Client: The target is a helix-turn-helix DNA binding domain protein, and the starting design is a 94-residue minibinder.

Target sequence: MSIRDLLTERSKPRAAVCTTCQWFATQPEDEQAAAKEWAAAGFSSAELWRGIRELGYPLGEAALRRHFKECS

Starting binder: SFSKKELIKIMIIMMKKIKKELLKIASKEDKKRVEELFNEYESSFEYMENRVDLYSFEIIKAVFRSFRSDMEEELGDYYEKYVFEFDFMEKLLN

Here is the predicted structure of the unmutated complex.
């Protein structure tokens, strides 16, 4: 297995099954864009997490941070 | 077939059973990791149970798959003991 195969495997399955990606896809498009802008601006993930919990985000802050590291 | 709420309850019950069994056999150091992982996902499923109308079956399945993936990654040797239980739980969500 080449390094390229490893990169493909890590990228494909994670992106395809990322729960945070799937949850954001259920939200209005402007909220999806706002979350990306929040992360890109480097604002607090804890603050974002508290906000999206009110919208029904089902996972912990760690899952949200992983999403922005791996799926953005 | 089961409703979303019934499936979430079944997931919580099975997770609590597996957690209890793992805490009997895990090393001291691994017990902390078992508790942290299971408590986090139990909280996620309990949160969804209380607001079940906010979630499709697809989101509930995705949360379960996240749990299964983290279990395999973080507790791999223990995960192998329960693959059939994880398969059963995932099959209920299909």
């Amino acid at each position: 297995m080449s390094i390229r195969d490893l990169l493909t495997e890590r990228s494909k399955p994670r992106a395809a099954v990322c729960t945070t990606c799937q949850w954001f896809a259920t939200q209005p498009e402007d909220e999806q864009a706002a979350a990306k802008e929040w992360a890109a601006a480097g604002f607090s993930s804890a603050e974002l997490w508290r906000g999206i919990r009110e919208l029904g985000y089902p996972l912990g802050e760690a899952a949200l941070r992983r999403h922005f590291k791996e799926c953005s | 077939s089961f409703s979303k709420k019934e499936l979430i309850k079944i997931m919580i019950i099975m997770m609590k059973k597996i957690k209890k069994e793992l805490l009997k056999i895990a090393s001291k150091e691994d017990k902390k990791r078992v508790e942290e992982l299971f408590n986090e996902y139990e909280s996620s499923f309990e949160y969804m149970e209380n607001r079940v109308d906010l979630y499709s079956f697809e989101i509930i399945k995705a949360v379960f798959r996240s749990f299964r993936s983290d279990m395999e990654e973080e507790l791999g040797d223990y995960y192998e003991k329960y693959v059939f239980e994880f398969d059963f739980m995932e099959k209920l969500l299909n």

What site does the binder cover?

Consultant: It covers a target loop containing Gly56, Pro58 and Leu59, a helix bearing Thr19, Gln22 and Trp23, and the charged Arg14, Arg53 and Arg66. The binder meets these with its second and third helices and the loop between them. All structures and outcomes here are computed, with none measured experimentally. Each mutant is made from and compared with the baseline, the best design so far.

Client: What does R51T do in the second helix?

Consultant: It is disfavored by the calculation. Binder Arg51 hydrogen bonds to the backbone of target Arg53. Threonine may be too short to do that, but the mutant cannot be placed reliably on the target, so its contacts are unknown.

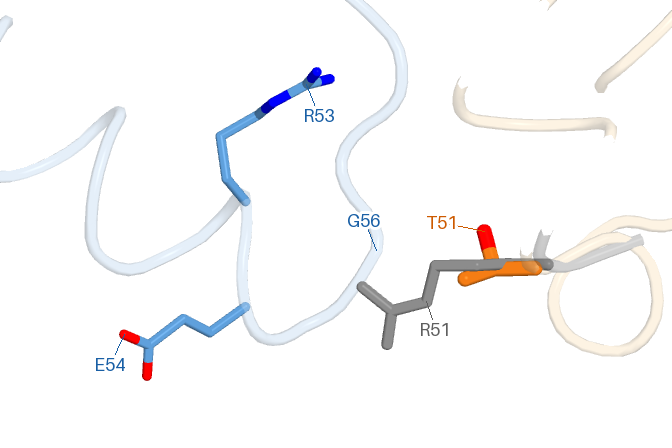
R51T is shown near target Arg53, Glu54 and Gly56, with the old side chain gray, the new one orange and target residues blue. Here and below, any dashes link polar atoms that lie close in one sampled model; some don't hold up in repeat predictions, and the text doesn't count them.

Client: And S43D/A62S, in the second and third helices?

Consultant: The calculation favors this pair, which becomes the baseline. Binder Ser62 keeps alanine's packing and backbone hydrogen bond with target Thr19, and its hydroxyl adds bonds to target Thr19 and Gln22. Binder position 43 has no stable contact before or after. Meanwhile, binder Ser66 loses its bond to target Thr19, and binder Glu73 its salt bridge to target Arg14. The new hydroxyl may help, but neither edit is tested alone.

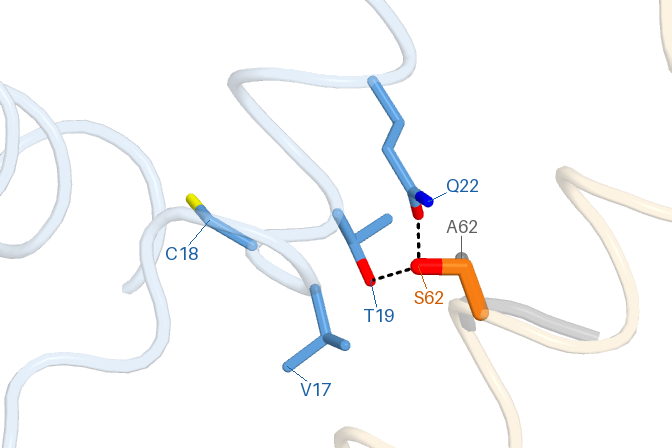
A62S is shown with target Val17, Cys18, Thr19 and Gln22.

Client: How does M48Y/Y55N/S62H/V63K fare?

Consultant: It is strongly disfavored, and no dependable complex emerges. In the baseline, binder Met48, Tyr55 and Val63 all rest against target Pro58, while Ser62 sits against target Thr19. Putting a charge into that nonpolar patch or crowding the serine's place could be costly, though the individual effects cannot be separated.

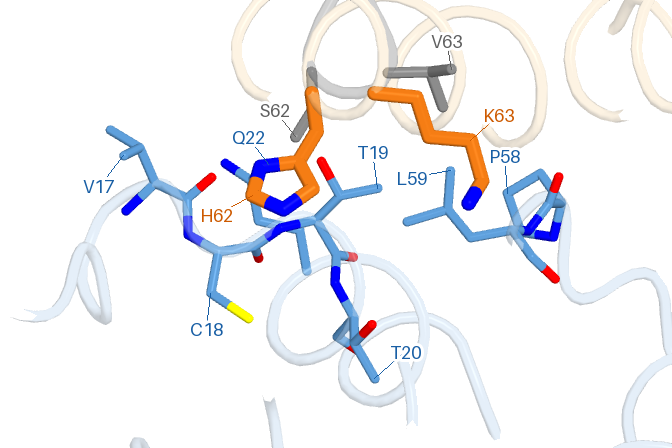
S62H and V63K are laid onto the baseline pose near target Thr19, Gln22, Pro58 and Leu59.

Client: What about Y47F, in the second helix?

Consultant: The calculation strongly favors it, and Phe47 joins the baseline. Binder Tyr47 lies against target Arg53 and Gly56 and hydrogen bonds to that arginine's backbone. Phenylalanine gives up the bond, keeps the packing and also reaches target Tyr57 and Pro58. Binder Ile59 gains contact with target Thr26. Removing the hydroxyl probably lets the ring settle more closely against the target loop, which seems worth more than the hydrogen bond.

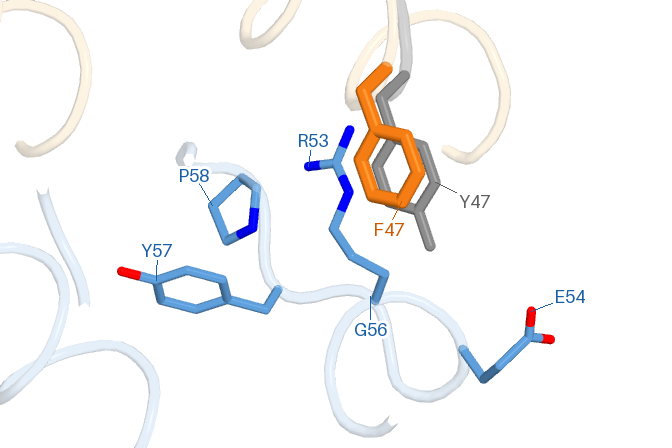
Y47F is shown beside target Arg53, Gly56, Tyr57 and Pro58.

Client: What comes of E58S/V63A/S66E/D70Q, all along the third helix?

Consultant: This set is favored, and all four edits carry forward. Where binder Ser66 only grazes target Thr19, the longer Glu66 hydrogen bonds to its side chain and backbone and forms a salt bridge with target Arg66. Binder Gln70 replaces aspartate's salt bridge to that arginine with a hydrogen bond and packing. Binder Ser58 gains a bond to target Gln22, and Ala63 trades valine's packing on target Pro58 and Leu59 for a backbone bond to target Thr19.

Elsewhere, binder Tyr41 gains a bond to target Arg66 and binder Ser44 meets target Leu59, while contacts with target Thr26, Glu54 and Tyr57 disappear. The richer polar network plausibly outweighs the losses, but no single edit can take the credit.

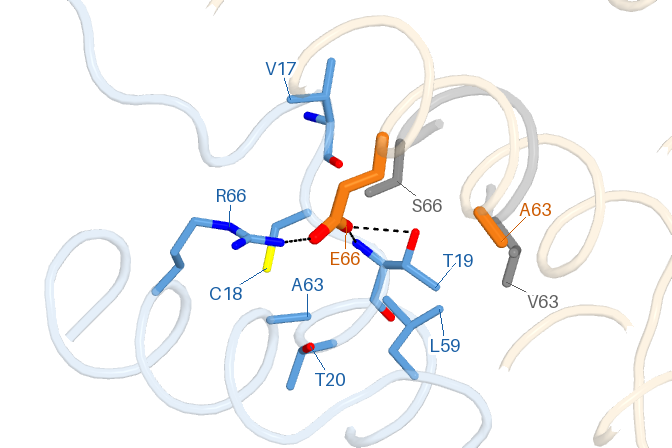
S66E and V63A are shown with target Thr19, Leu59 and Arg66.

Client: And S62D by itself?

Consultant: The calculation disfavors it. Binder Asp62 keeps the backbone bond to target Thr19 and lies against target Val17 and Thr19, but serine's side-chain bonds to Thr19 and Gln22 are gone. A larger, charged group probably suits this close fit poorly, since it must shed water without gaining a partner.

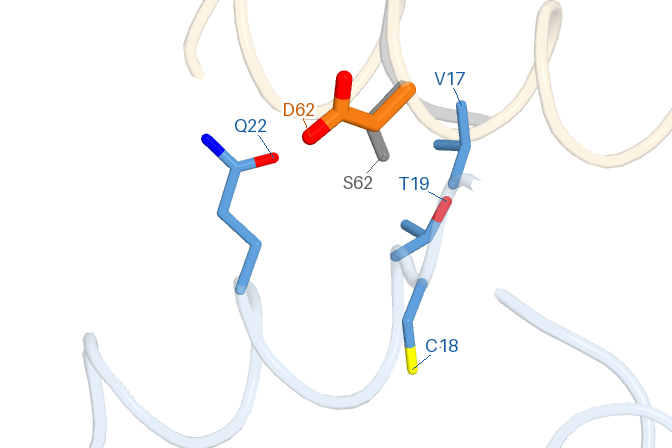
S62D is shown among target Val17, Cys18, Thr19 and Gln22.

Client: What happens with Y55R/E73Q, in the loop and third helix?

Consultant: That mutant is heavily disfavored. Binder Tyr55 covers target Gly56 and Pro58 and bonds to the glycine's backbone, while Glu73 again pairs with target Arg14 in this baseline. Neither replacement holds a contact. Binder Ser58 and Ile59 also let go of target Gln22 and Trp23, respectively, although binder Glu40 gains a salt bridge to target Arg66. Losing the aromatic ring is a plausible cause, but both edits remove interactions.

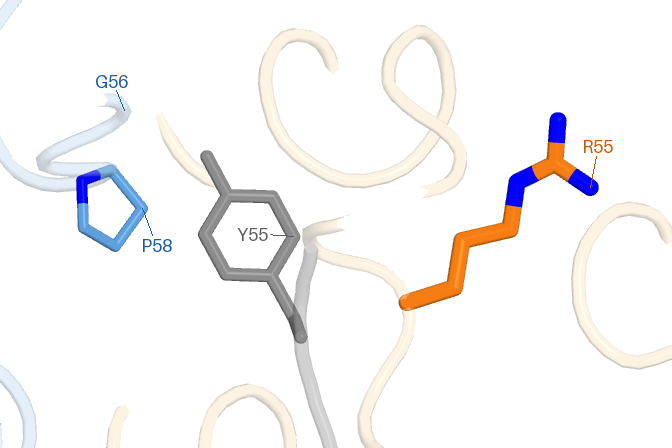
Y55R is shown with target Gly56 and Pro58.

Client: How about E35L/L54Q/I59F/E73K?

Consultant: The calculation is essentially indifferent, so the baseline stays. Binder Phe59 keeps isoleucine's contacts with target Gln22 and Trp23 and adds target Thr19 and Pro58. Binder position 35 stays off the interface, and 54 only brushes it. Binder Lys73 loses the bridge to target Arg14, Ser58 its bond to target Gln22, and Tyr55 its packing on target Gly56. Gains and losses may cancel, or each may matter little.

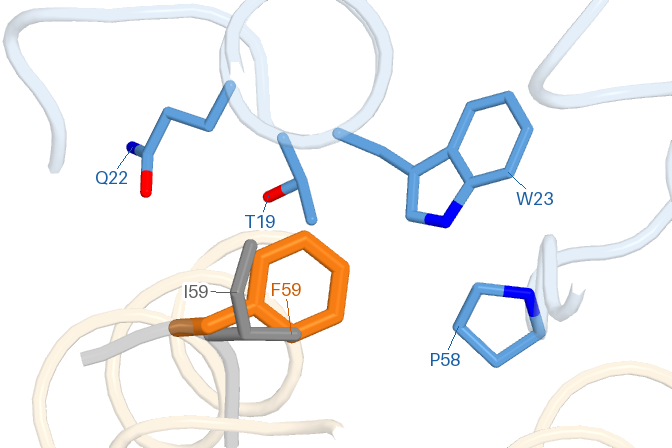
I59F is shown near target Thr19, Gln22, Trp23 and Pro58.

Client: What does I10M do in the first helix?

Consultant: It comes out about even and is not kept. Neither side chain has a lasting contact with the target, consistent with a mild hydrophobic swap away from the interface.

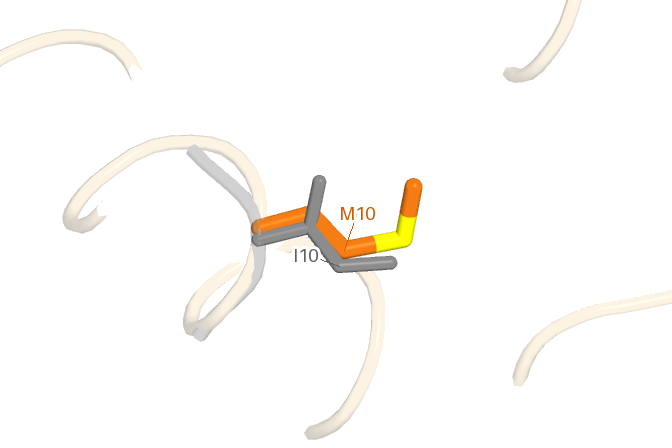
I10M is shown with the old binder laid onto the new pose and no target residue close enough to draw.

Client: And F47E/Y55L/S62N/Q70P?

Consultant: It is disfavored by a wide margin, and the binder shifts position. Binder Glu47 forms a salt bridge with target Arg53 and touches target Trp49 and Leu59, but the ring's contacts with target Gly56 and Pro58 vanish. Binder Leu55 and Asn62 merely skim the target, and Pro70 loses target Arg66 and may distort its own helix. Binder Glu40 and Asp43 gain contacts as Tyr41, Ser44 and Ser58 lose hydrogen bonds. New salt bridges apparently cannot make up for so much disruption.

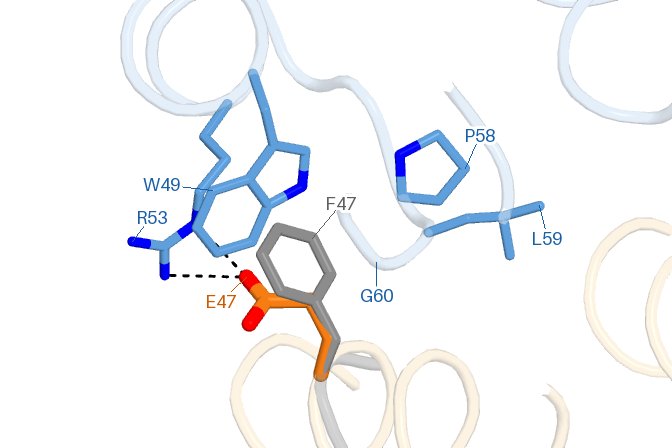
F47E is shown near target Trp49, Arg53, Pro58 and Leu59, with the old binder laid onto the new pose.

Client: What about I59M, in the third helix?

Consultant: The calculation has no real preference, and Ile59 stays. Methionine rests on target Gln22 and Trp23 as isoleucine does, though binder Tyr55 loses its packing on target Gly56. This position seems to accept different hydrophobic shapes.

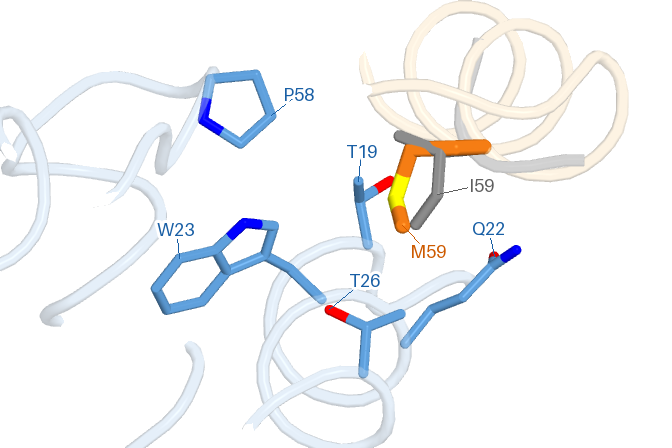
I59M is shown with target Thr19, Gln22, Trp23, Thr26 and Pro58.

Client: How does S62A/E73D compare?

Consultant: It is roughly level with the baseline, which is unchanged. Binder Ala62 keeps the packing and backbone bond at target Thr19 without the hydroxyl's bonds, and the shorter Asp73 no longer pairs with target Arg14. Neither loss appears critical. Smallness may therefore matter more than the hydroxyl at binder position 62, a reason for caution in crediting serine for the earlier gain.

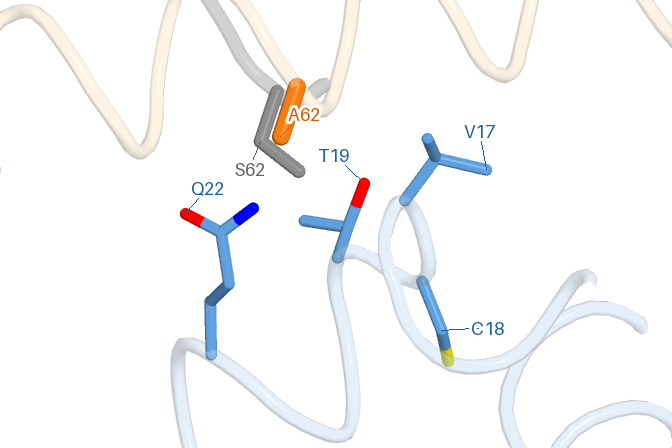
S62A is shown beside target Val17, Cys18, Thr19 and Gln22.

Client: And S62P?

Consultant: Proline is strongly disfavored by the calculation. Binder Pro62 retains the backbone bond to target Thr19 and touches target Gln22, but loses serine's side-chain bonds and its packing on Thr19. Binder Ser58 also loses its bond to target Gln22, and Tyr55 its packing on target Gly56. Since alanine is tolerated without a hydroxyl, the likelier problem is proline's ring and missing amide hydrogen straining the helix.

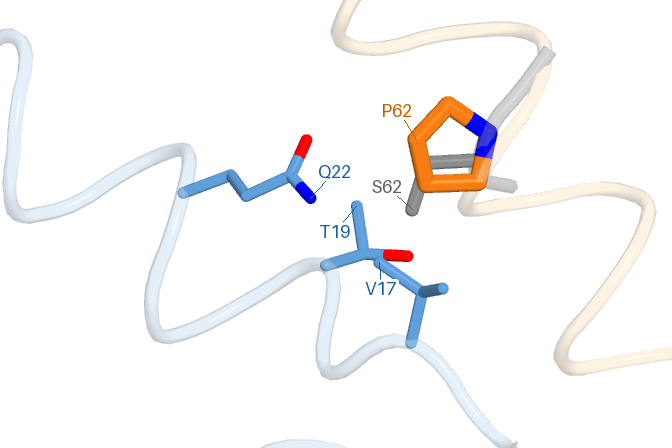
S62P is shown near target Val17, Thr19 and Gln22, with the old binder laid onto the new pose.

Client: What is the result for F47D/S62A/E66S/Q70D?

Consultant: The calculation sharply disfavors it and gives no trustworthy placement, so the new contacts are unknown. The edits remove binder Phe47's ring from the target loop and shorten Glu66, which spans target Thr19 and Arg66. Binder positions 62, 66 and 70 simply revert to their starting residues, making Asp47 a suspect, though it is not isolated.

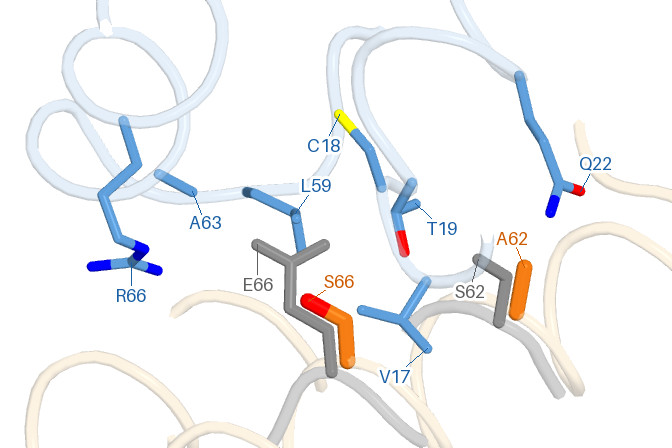
E66S and S62A are laid onto the baseline pose near target Thr19, Gln22 and Arg66.

Client: How does D43S/L54V/Y55F/E73P do?

Consultant: It is disfavored. Binder Phe55 still lies on target Pro58 but loses both the hydrogen bond and the packing at target Gly56. Binder Pro73 drops the bridge to target Arg14 and may disturb the helix, while positions 43 and 54 make little or no contact either way. Binder Glu40 and Phe47 pick up target Arg66 and Tyr57, respectively. The tyrosine hydroxyl may be useful at binder position 55, unlike at 47, but the proline clouds that reading.

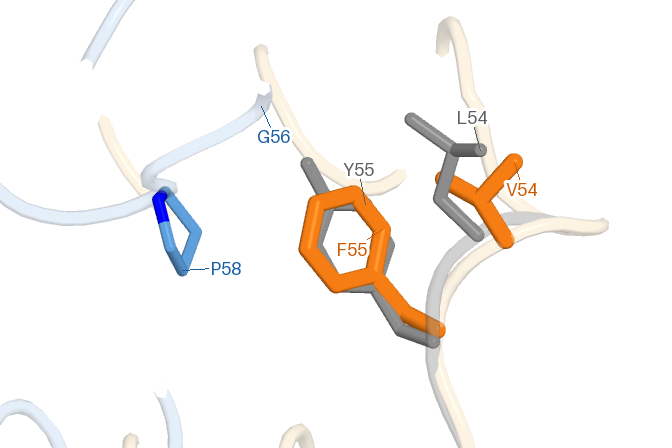
Y55F and L54V are shown near target Gly56 and Pro58, with the old binder laid onto the new pose.

Client: And S62D/E66Q?

Consultant: This pair is strongly disfavored. Binder Gln66 preserves the hydrogen bonds to target Thr19 but loses the salt bridge to target Arg66, and binder Tyr41 loses its bond to that arginine too. Binder Asp62 again lacks serine's side-chain bonds. Because S62D alone costs less, the negative charge at binder position 66 probably contributes to predicted binding.

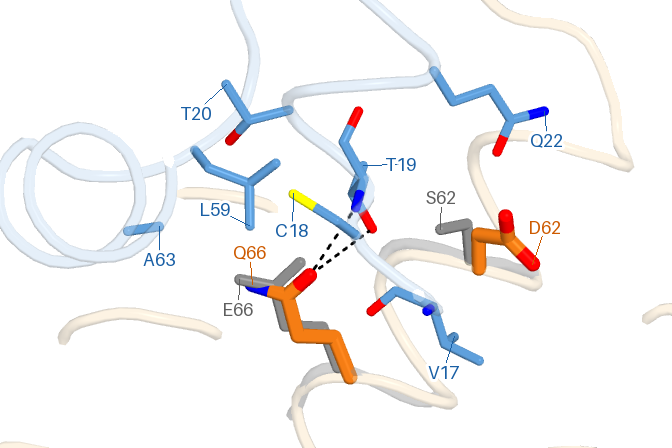
E66Q and S62D are shown with target Val17, Thr19, Gln22 and Leu59.

Client: Which design comes out best overall?

Consultant: The baseline carrying S43D/Y47F/E58S/A62S/V63A/S66E/D70Q. The calculation strongly favors it over the start, and its interface is predicted with confidence.

Final binder: SFSKKELIKIMIIMMKKIKKELLKIASKEDKKRVEELFNEYEDSFEFMENRVDLYSFSIIKSAFREFRSQMEEELGDYYEKYVFEFDFMEKLLN

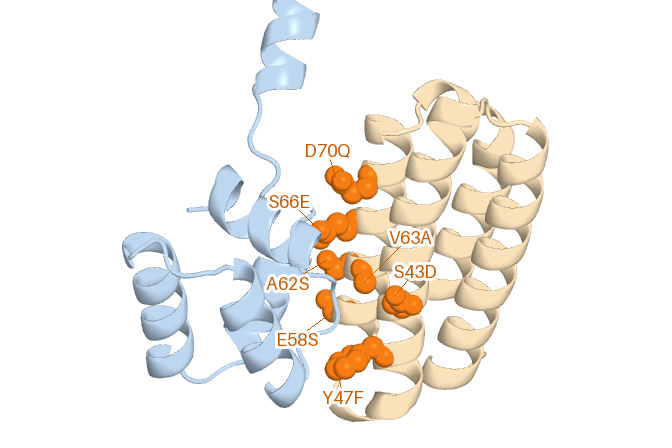
The whole final complex is shown with the target pale blue, the binder pale orange and side chains that differ from the start as orange spheres.

Client: So what does this target want from a binder?

Consultant: The predictions favor aromatic rings against the target loop at Gly56 and Pro58: phenylalanine at binder position 47, the clearest single gain, and tyrosine at 55, supported by binder Ser44 and Met48. Against target Thr19, they favor a small residue at binder position 62, serine or alanine, and a glutamate at 66 that also reaches target Arg66. Binder Ser58, Ala63 and Gln70 belong to that network, though their separate value is unresolved.

Binder position 59 appears to accept several hydrophobic side chains against target Trp23, and the salt bridge from binder position 73 seems dispensable. The predictions argue against aspartate or proline at binder position 62 and, in the starting design, threonine at 51. With less certainty, because the edits come in groups, they also argue against an acid at 47, replacing Tyr55 or removing the charge of Glu66.